# A minibinder for a Methanopyrus arginine decarboxylase

The target is pyruvoyl-dependent arginine decarboxylase from Methanopyrus.

Target sequence: MGVPKKYALVSGTGEADTSLAAFDAALIDAGIGDCNLVELSSILPPNAEEDDLPEFPPGSIVPAVVAKAVGRGLVSSCICVGRLESGLGIVSERAATDSVETVRRLAKRDVEEMARLRGEKLVEVRTVTASTEPEDAEWAAAVAAVVFWG

Starting binder sequence: GKILIRAIAGVDSSDVEDEMFARLNKAAERLAKKYGLDPSDPEFQYRVKIAIARLFKHLVADIKTEEEAEKFLDAVEKEFEKEFKKQIKKLLQ

In silico complex, binder last:
């Protein structure tokens, strides 16, 4: 497997009467519900370019960094991407049964610390978030992700 | 329902988002005083968080200028007040 050339930042929310189905609904809302995701940790390649999320054939194996919260009340998720001076991207994911403001703040702090560990300054910081509570179902889910291909 | 739960798009979106949360929390404090509610009450704060989450389901913004940022911040504060007043009804019942 080589180094991916493309990425997209996505988010979604969903609700359902089981926790798994709520997560499935959130993935569907994010445009990646029919993918088999391979979870990655924290790195965005320096040469990867942001592009619109493609329509993946069902069952496509898709690498992603994923923030996921599933619960019976408020759920929030955030992906934070920082670009370093070298061009390398670093990614944090945070999710909790808490406010979107809280998970966003924590994700940004993660990226700041990851930059410090590498001895580089951040030249760009971006977030993508999702937040919801159940309205008509027992469970809700919030998903944020960076998805790779190419 | 409509979605877009993303960070506010565009360059410098992090600063606009920080200002947004500051304005929304101040608006919640103003409404607490107006309705005689205790803003330190965990149930009050939970309702603030829910109003914010619901607000994000209905907001889409493409912000490229400071003028657009101010328009966005004014609009989101007004929409928050509408949504949070619904939450206040739940607290008062």
């Amino acid at each position: 497997m080589g180094v991916p050339k493309k990425y997209a930042l996505v988010s979604g929310t969903g609700e359902a009467d089981t926790s798994l189905a709520a997560f499935d609904a959130a993935l569907i809302d994010a445009g990646i519900g029919d993918c088999n995701l391979v979870e990655l940790s924290s790195i965005l390649p320096p040469n990867a370019e942001e592009d619109d999320l493609p329509e993946f054939p069902p069952g496509s194996i898709v690498p992603a960094v994923v923030a996921k919260a599933v619960g019976r009340g408020l759920v929030s998720s955030c992906i934070c991407v920082g670009r370093l001076e070298s061009g390398l991207g670093i990614v944090s994911e945070r999710a909790a049964t808490d406010s979107v403001e809280t998970v966003r703040r924590l994700a940004k702090r993660d990226v700041e610390e990851m930059a410090r560990l590498r001895g580089e300054k951040l030249v760009e910081v971006r977030t993508v978030t999702a937040s919801t509570e159940p309205e008509d179902a027992e469970w809700a889910a919030a998903v944020a992700a960076v998805v790779f291909w190419g | 329902g409509k979605i877009l739960i993303r960070a506010i798009a565009g360059v410098d979106s992090s600063d606009v988002e920080d200002e947004m949360f500051a304005r929304l929390n101040k608006a919640a404090e103003r409404l607490a005083k107006k309705y005689g509610l205790d803003p330190s009450d965990p149930e009050f704060q939970y309702r603030v968080k829910i109003a914010i989450a619901r607000l994000f389901k209905h907001l889409v913004a493409d912000i490229k200028t400071e003028e657009e940022a101010e328009k966005f911040l004014d609009a989101v504060e007004k929409e928050f007040e509408k949504e949070f007043k619904k939450q206040i009804k739940k607290l008062l019942q």

All structures and outcomes described here are computed, and none has been measured in an experiment.

## The binder's first helix and strand

The binder bearing S14T+E17K+K57S is predicted to engage the target less tightly than the starting design, which remains the running best. In that design, binder S14 hydrogen-bonds to target R104 and K108, and binder E17 forms a salt bridge with R104 and a hydrogen bond to T127. Binder K57, in a loop, touches target T132 and pairs with E135. The mutant has no reliable pose. A lysine facing R104 plausibly turns attraction into repulsion, though the other substitutions may contribute.

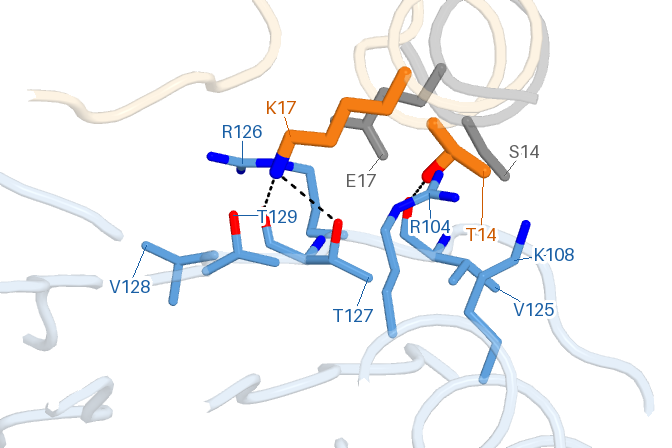
E17K and S14T near target R104, K108 and T127, with old side chains gray, new ones orange and target residues blue. The close-ups each come from a single predicted structure, whose polar contacts are dashed; the text counts only contacts that most of the models share.

The predicted effect of I3V+N25Y+Y46D is weaker binding, so the starting design stays. On the binder's strand, V3 gains a backbone hydrogen bond to target T129. In the first helix, however, Y25 only rests against target E101, where N25 made a hydrogen bond. In the second helix, D46 gives up the tyrosine's glancing contacts, and binder I50 loses touch with target L74. These losses may outweigh the gain.

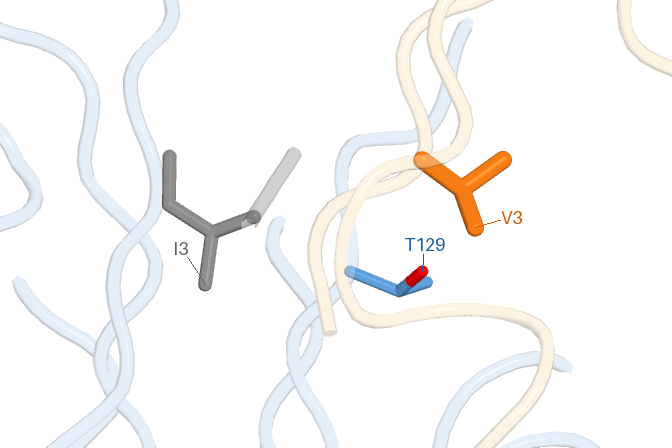
I3V beside target T129, with the old binder laid onto the new pose.

The model suggests that D18W+R54N leaves affinity far lower than before, and the mutant is dropped. Binder D18 normally pairs with target R104 and K108, while binder R54 pairs with target E133. Neither replacement is charged, so both helices lose salt bridges at once, which may be why no dependable pose emerges.

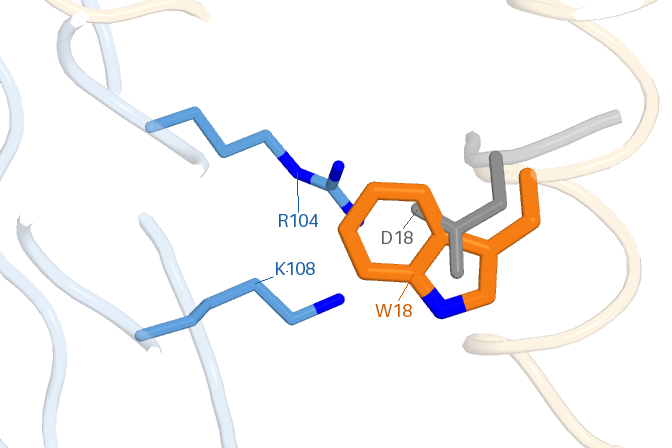
D18W near target R104 and K108, with the mutant laid onto the earlier pose.

The binder with I3L+F21Y is predicted to outbind the running best, and takes its place. L3 makes a backbone hydrogen bond to target T129 that I3 did not hold steadily. Valine made it too, so the side chain probably acts indirectly, by influencing how the strand lies. Y21 covers target V100 and E101 as F21 did, with an added hydroxyl that may suit this partly polar surface. Neither substitution can be credited separately.

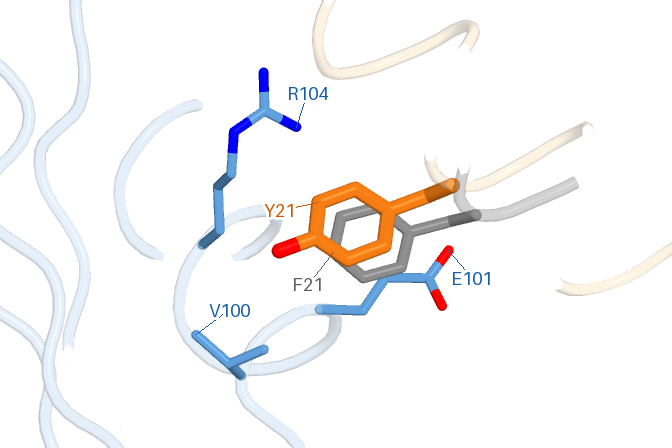
F21Y beside target V100, E101 and R104.

The binder bearing S14G+Y21V is expected to engage the target far less tightly than the running best, which is kept. Glycine removes the serine side chain that sits among target R104, K108 and V125, and it tends to loosen a helix. Valine offers much less surface than an aromatic ring for covering target V100 and E101. Either change could account for the uncertain placement of this mutant.

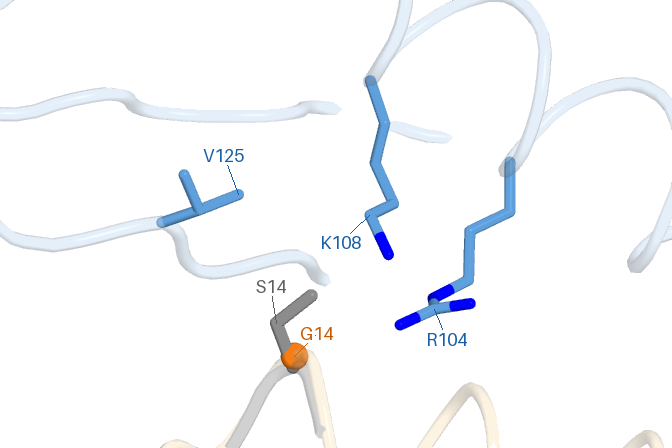
S14G near target R104, K108 and V125, with the mutant laid onto the earlier pose.

## The second helix and its neighbors

With V11I+R54K+K85E, binding is predicted to be neither stronger nor weaker, and none of the substitutions is carried forward. Binder positions 11 and 85 make no lasting contact before or after. K54 forms salt bridges with target E133 and E135, whereas arginine reached only E133, and binder Y46 settles against target L74. Meanwhile, binder K49 loses its contact with L74 and its salt bridge to target D98. The gains and losses may roughly cancel.

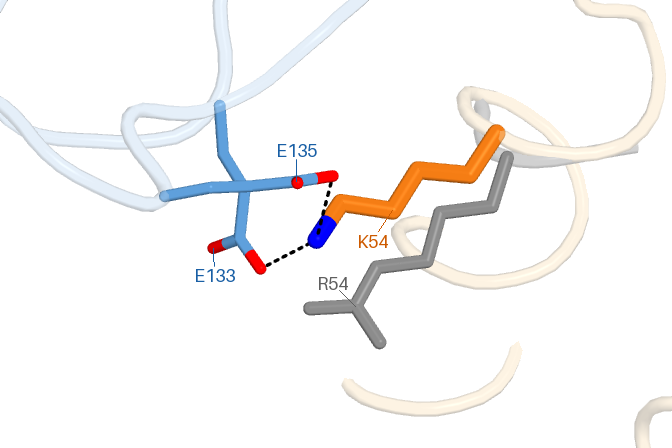
R54K beside target E133 and E135.

The model suggests that L4T+E17L+A53G leaves affinity lower than before, so the running best stands. Binder L4 lies against target L9 and V128, while the smaller, polar T4 merely grazes R126. L17 still touches target R104 and T127 but can form neither the salt bridge nor the hydrogen bond. G53 lacks the methyl group that rested on target S131.

The binder's strand also loosens: G1 and L3 lose their backbone bonds to target S131 and T129, and K2 leaves target G12. New hydrogen bonds from binder S13 and Y46 to the target's backbone apparently do not compensate.

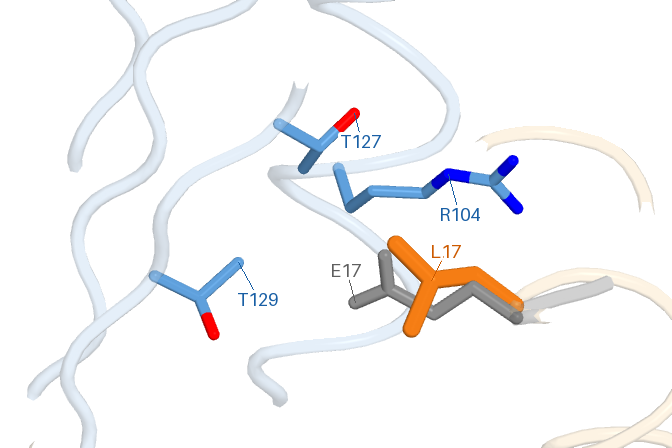
E17L beside target R104, T127 and T129.

The binder with G1A+S14Y+I50E is predicted to underperform the running best by a wide margin, and is set aside without a credible pose. Binder G1 normally bonds to target S131 through the backbone, where an added methyl might interfere. Y14 puts a large ring in the serine's place by target R104 and K108. E50 replaces a hydrophobic contact on target L74 and E133 with a negative charge that E133 would probably repel.

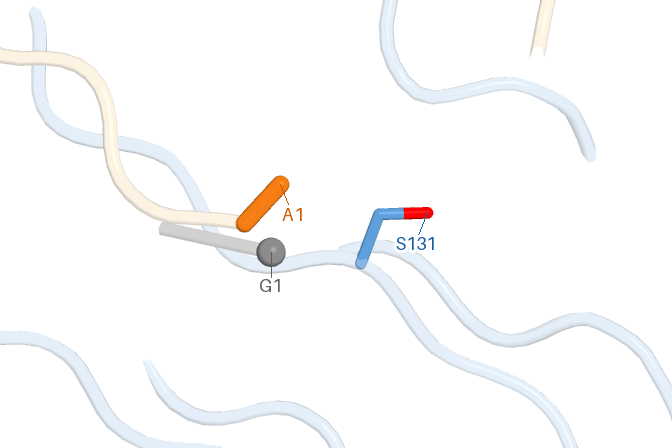
G1A beside target S131.

The binder bearing D15K+I52L+R54K is predicted to engage the target more tightly, and becomes the running best. K54 again pairs with both E133 and E135 of the target, and this time binder K49 keeps its salt bridge to target D98. L52 brushes target V100 and E101, where isoleucine brushed only V100. Position 15 has no steady contact either way. The added salt bridge is an appealing explanation, but R54K also appeared in a mutant with no predicted gain, so its companions may matter.

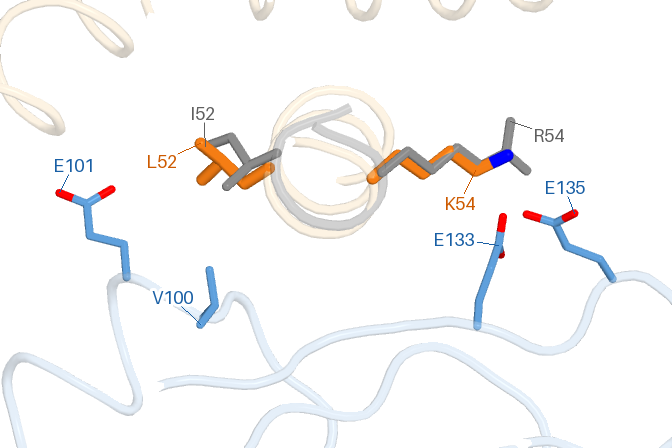
R54K and I52L with target V100, E101, E133 and E135.

## The binder's N-terminus and the surrounding surface

The computed effect of K2Y+N25Y is much weaker binding, and the running best is unchanged. Binder K2 lies along target S11 and G12 and forms a salt bridge with D29. Y2 touches target S11 and A130 but has no charge to offer D29. Y25 again trades the hydrogen bond to target E101 for simple contact, and binder K54 loses its bridge to target E133. Aromatic surface seems a poor exchange for these polar partnerships.

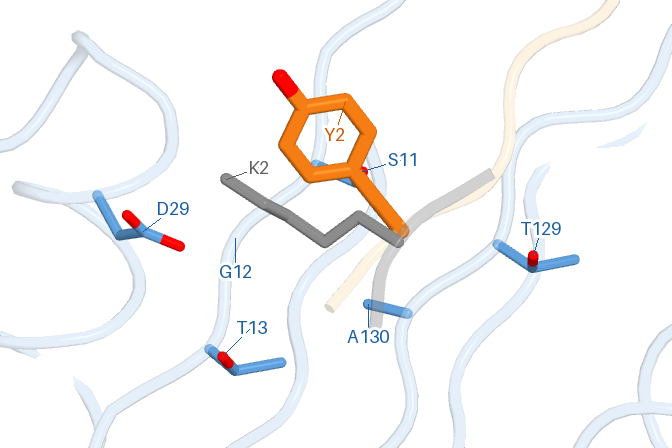
K2Y among target S11, G12, D29 and A130.

The model suggests that G1K+K49R leaves affinity far lower than before, so both substitutions are discarded. K1 adds a long, charged side chain where the binder's backbone meets target S131. Binder K49 normally lies across target L74 and S99 and pairs with D98. Arginine keeps the charge, but its broad, flat tip may fit differently. With no trustworthy pose, contacts cannot show which change is responsible.

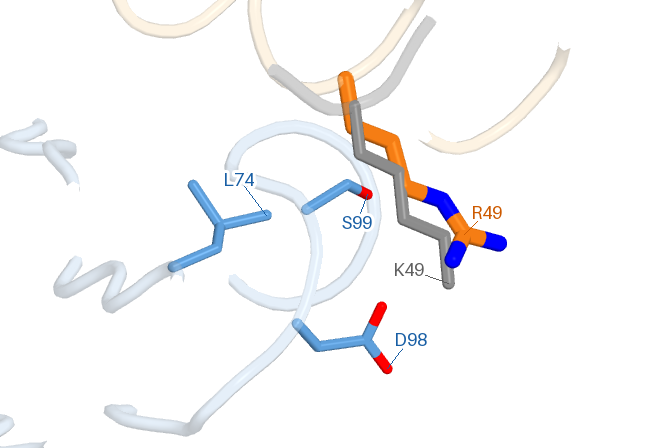
K49R near target L74, D98 and S99.

The binder with V11I+K85E+K89E is expected to roughly match the running best, and does not replace it. Position 11 lies in a binder loop, and positions 85 and 89 in the third helix. None holds a steady contact with the target before or after, which probably explains why even reversing charges makes little difference.

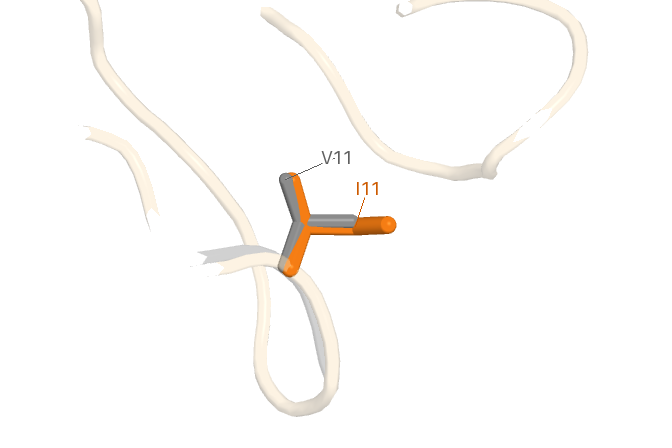
V11I, with no target residue close enough to be drawn.

The binder bearing G1R+E17V+Y46E is predicted to engage the target far less tightly than the running best, which stays. Its pose is unresolved. R1 adds bulk beside target S131, and V17 cannot supply the glutamate's polar bonds to target R104 and T127. Binder Y46 hydrogen-bonds to target E133 in the running best, so a glutamate there would probably set acid against acid.

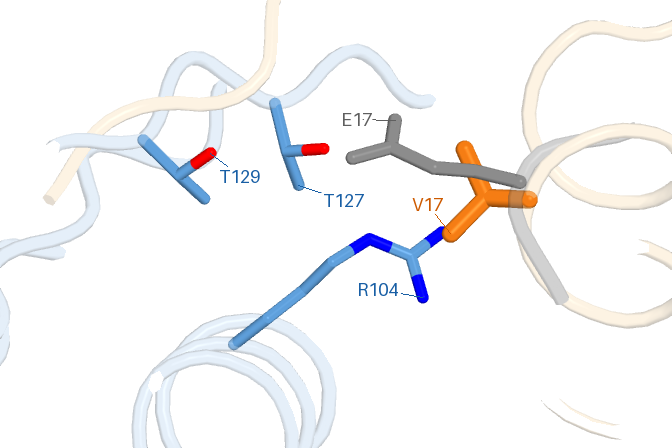
E17V near target R104, T127 and T129, with the mutant laid onto the earlier pose.

L3K+A53S is expected to make binding much weaker, and is not kept. Binder L3 bonds through its backbone to target T129, and binder A53 rests on target S131. Lysine could make the same backbone bond and serine is only a little larger than alanine, so these contacts alone do not explain the lack of a convincing pose. Both positions may prefer nonpolar side chains.

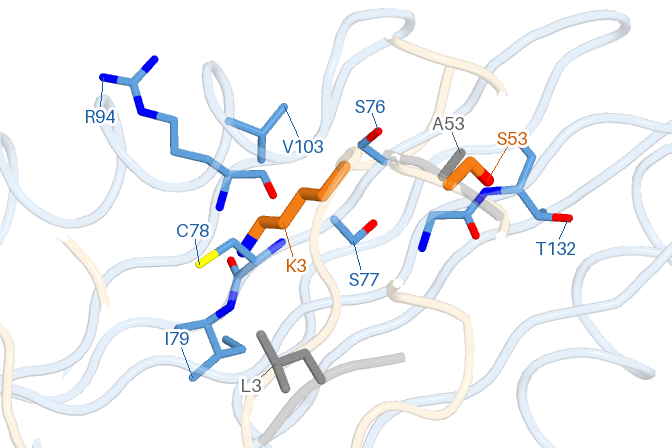
L3K and A53S near target residues including V103, S131 and T132, with the mutant laid onto the earlier pose.

The model suggests that E17Q+Y21F+A53K leaves affinity far lower than before, and the running best is retained. Q17 can still hydrogen-bond but cannot form a salt bridge with target R104. K53 puts a long, charged chain where a methyl met target S131. F21 already covered target V100 and E101 in the starting design, so the other substitutions are likelier reasons why this mutant has no clear pose.

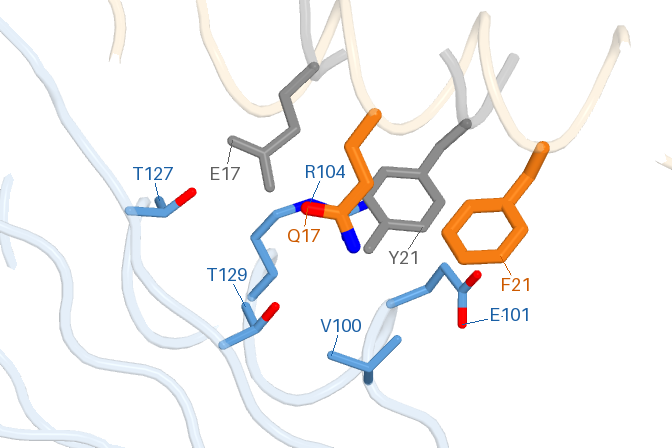
E17Q and Y21F near target V100, E101, R104 and T127.

## The interface as a whole

The best design overall carries I3L+D15K+F21Y+I52L+R54K. It has a confidently modelled interface and is predicted to bind far better than the starting design.

Final binder sequence: GKLLIRAIAGVDSSKVEDEMYARLNKAAERLAKKYGLDPSDPEFQYRVKIALAKLFKHLVADIKTEEEAEKFLDAVEKEFEKEFKKQIKKLLQ

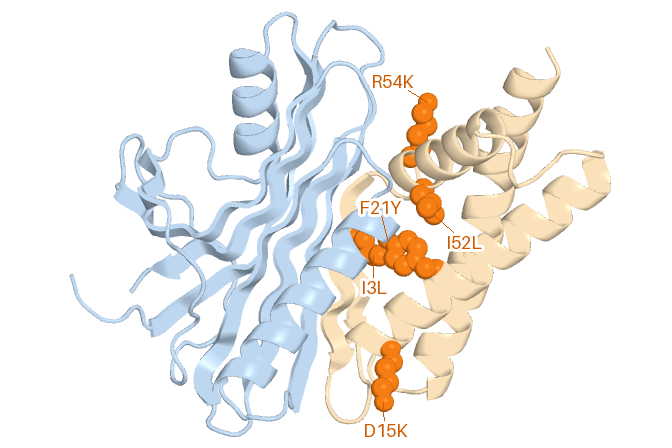
The whole final complex, with the target pale blue, the binder pale orange and side chains that differ from the start as orange spheres.

Because substitutions always came in groups, the preferences at individual positions are inferences. The predictions favor a binder strand that pairs with target T129 and S131 through the backbone of L3 and G1. Along that strand, they favor lysine at 2 for target D29 and a hydrophobic residue at 4 for target L9 and V128.

In the first helix, they favor serine at 14 and acids at 17 and 18, facing the target's basic R104 and K108. An aromatic ring at 21 covers target V100 and E101, and asparagine at 25 hydrogen-bonds to E101.

In the second helix, they favor lysines at 49 and 54 for the target's acidic D98, E133 and E135. Tyrosine at 46 bonds to E133, isoleucine at 50 covers target L74, and alanine at 53 fits against target S131. Binder positions 11, 85 and 89 appear tolerant.

The predictions argue against adding a side chain at 1, replacing the residues at 14 or 53, placing acids at 46 or 50, or giving up salt bridges and hydrogen bonds for hydrophobic bulk.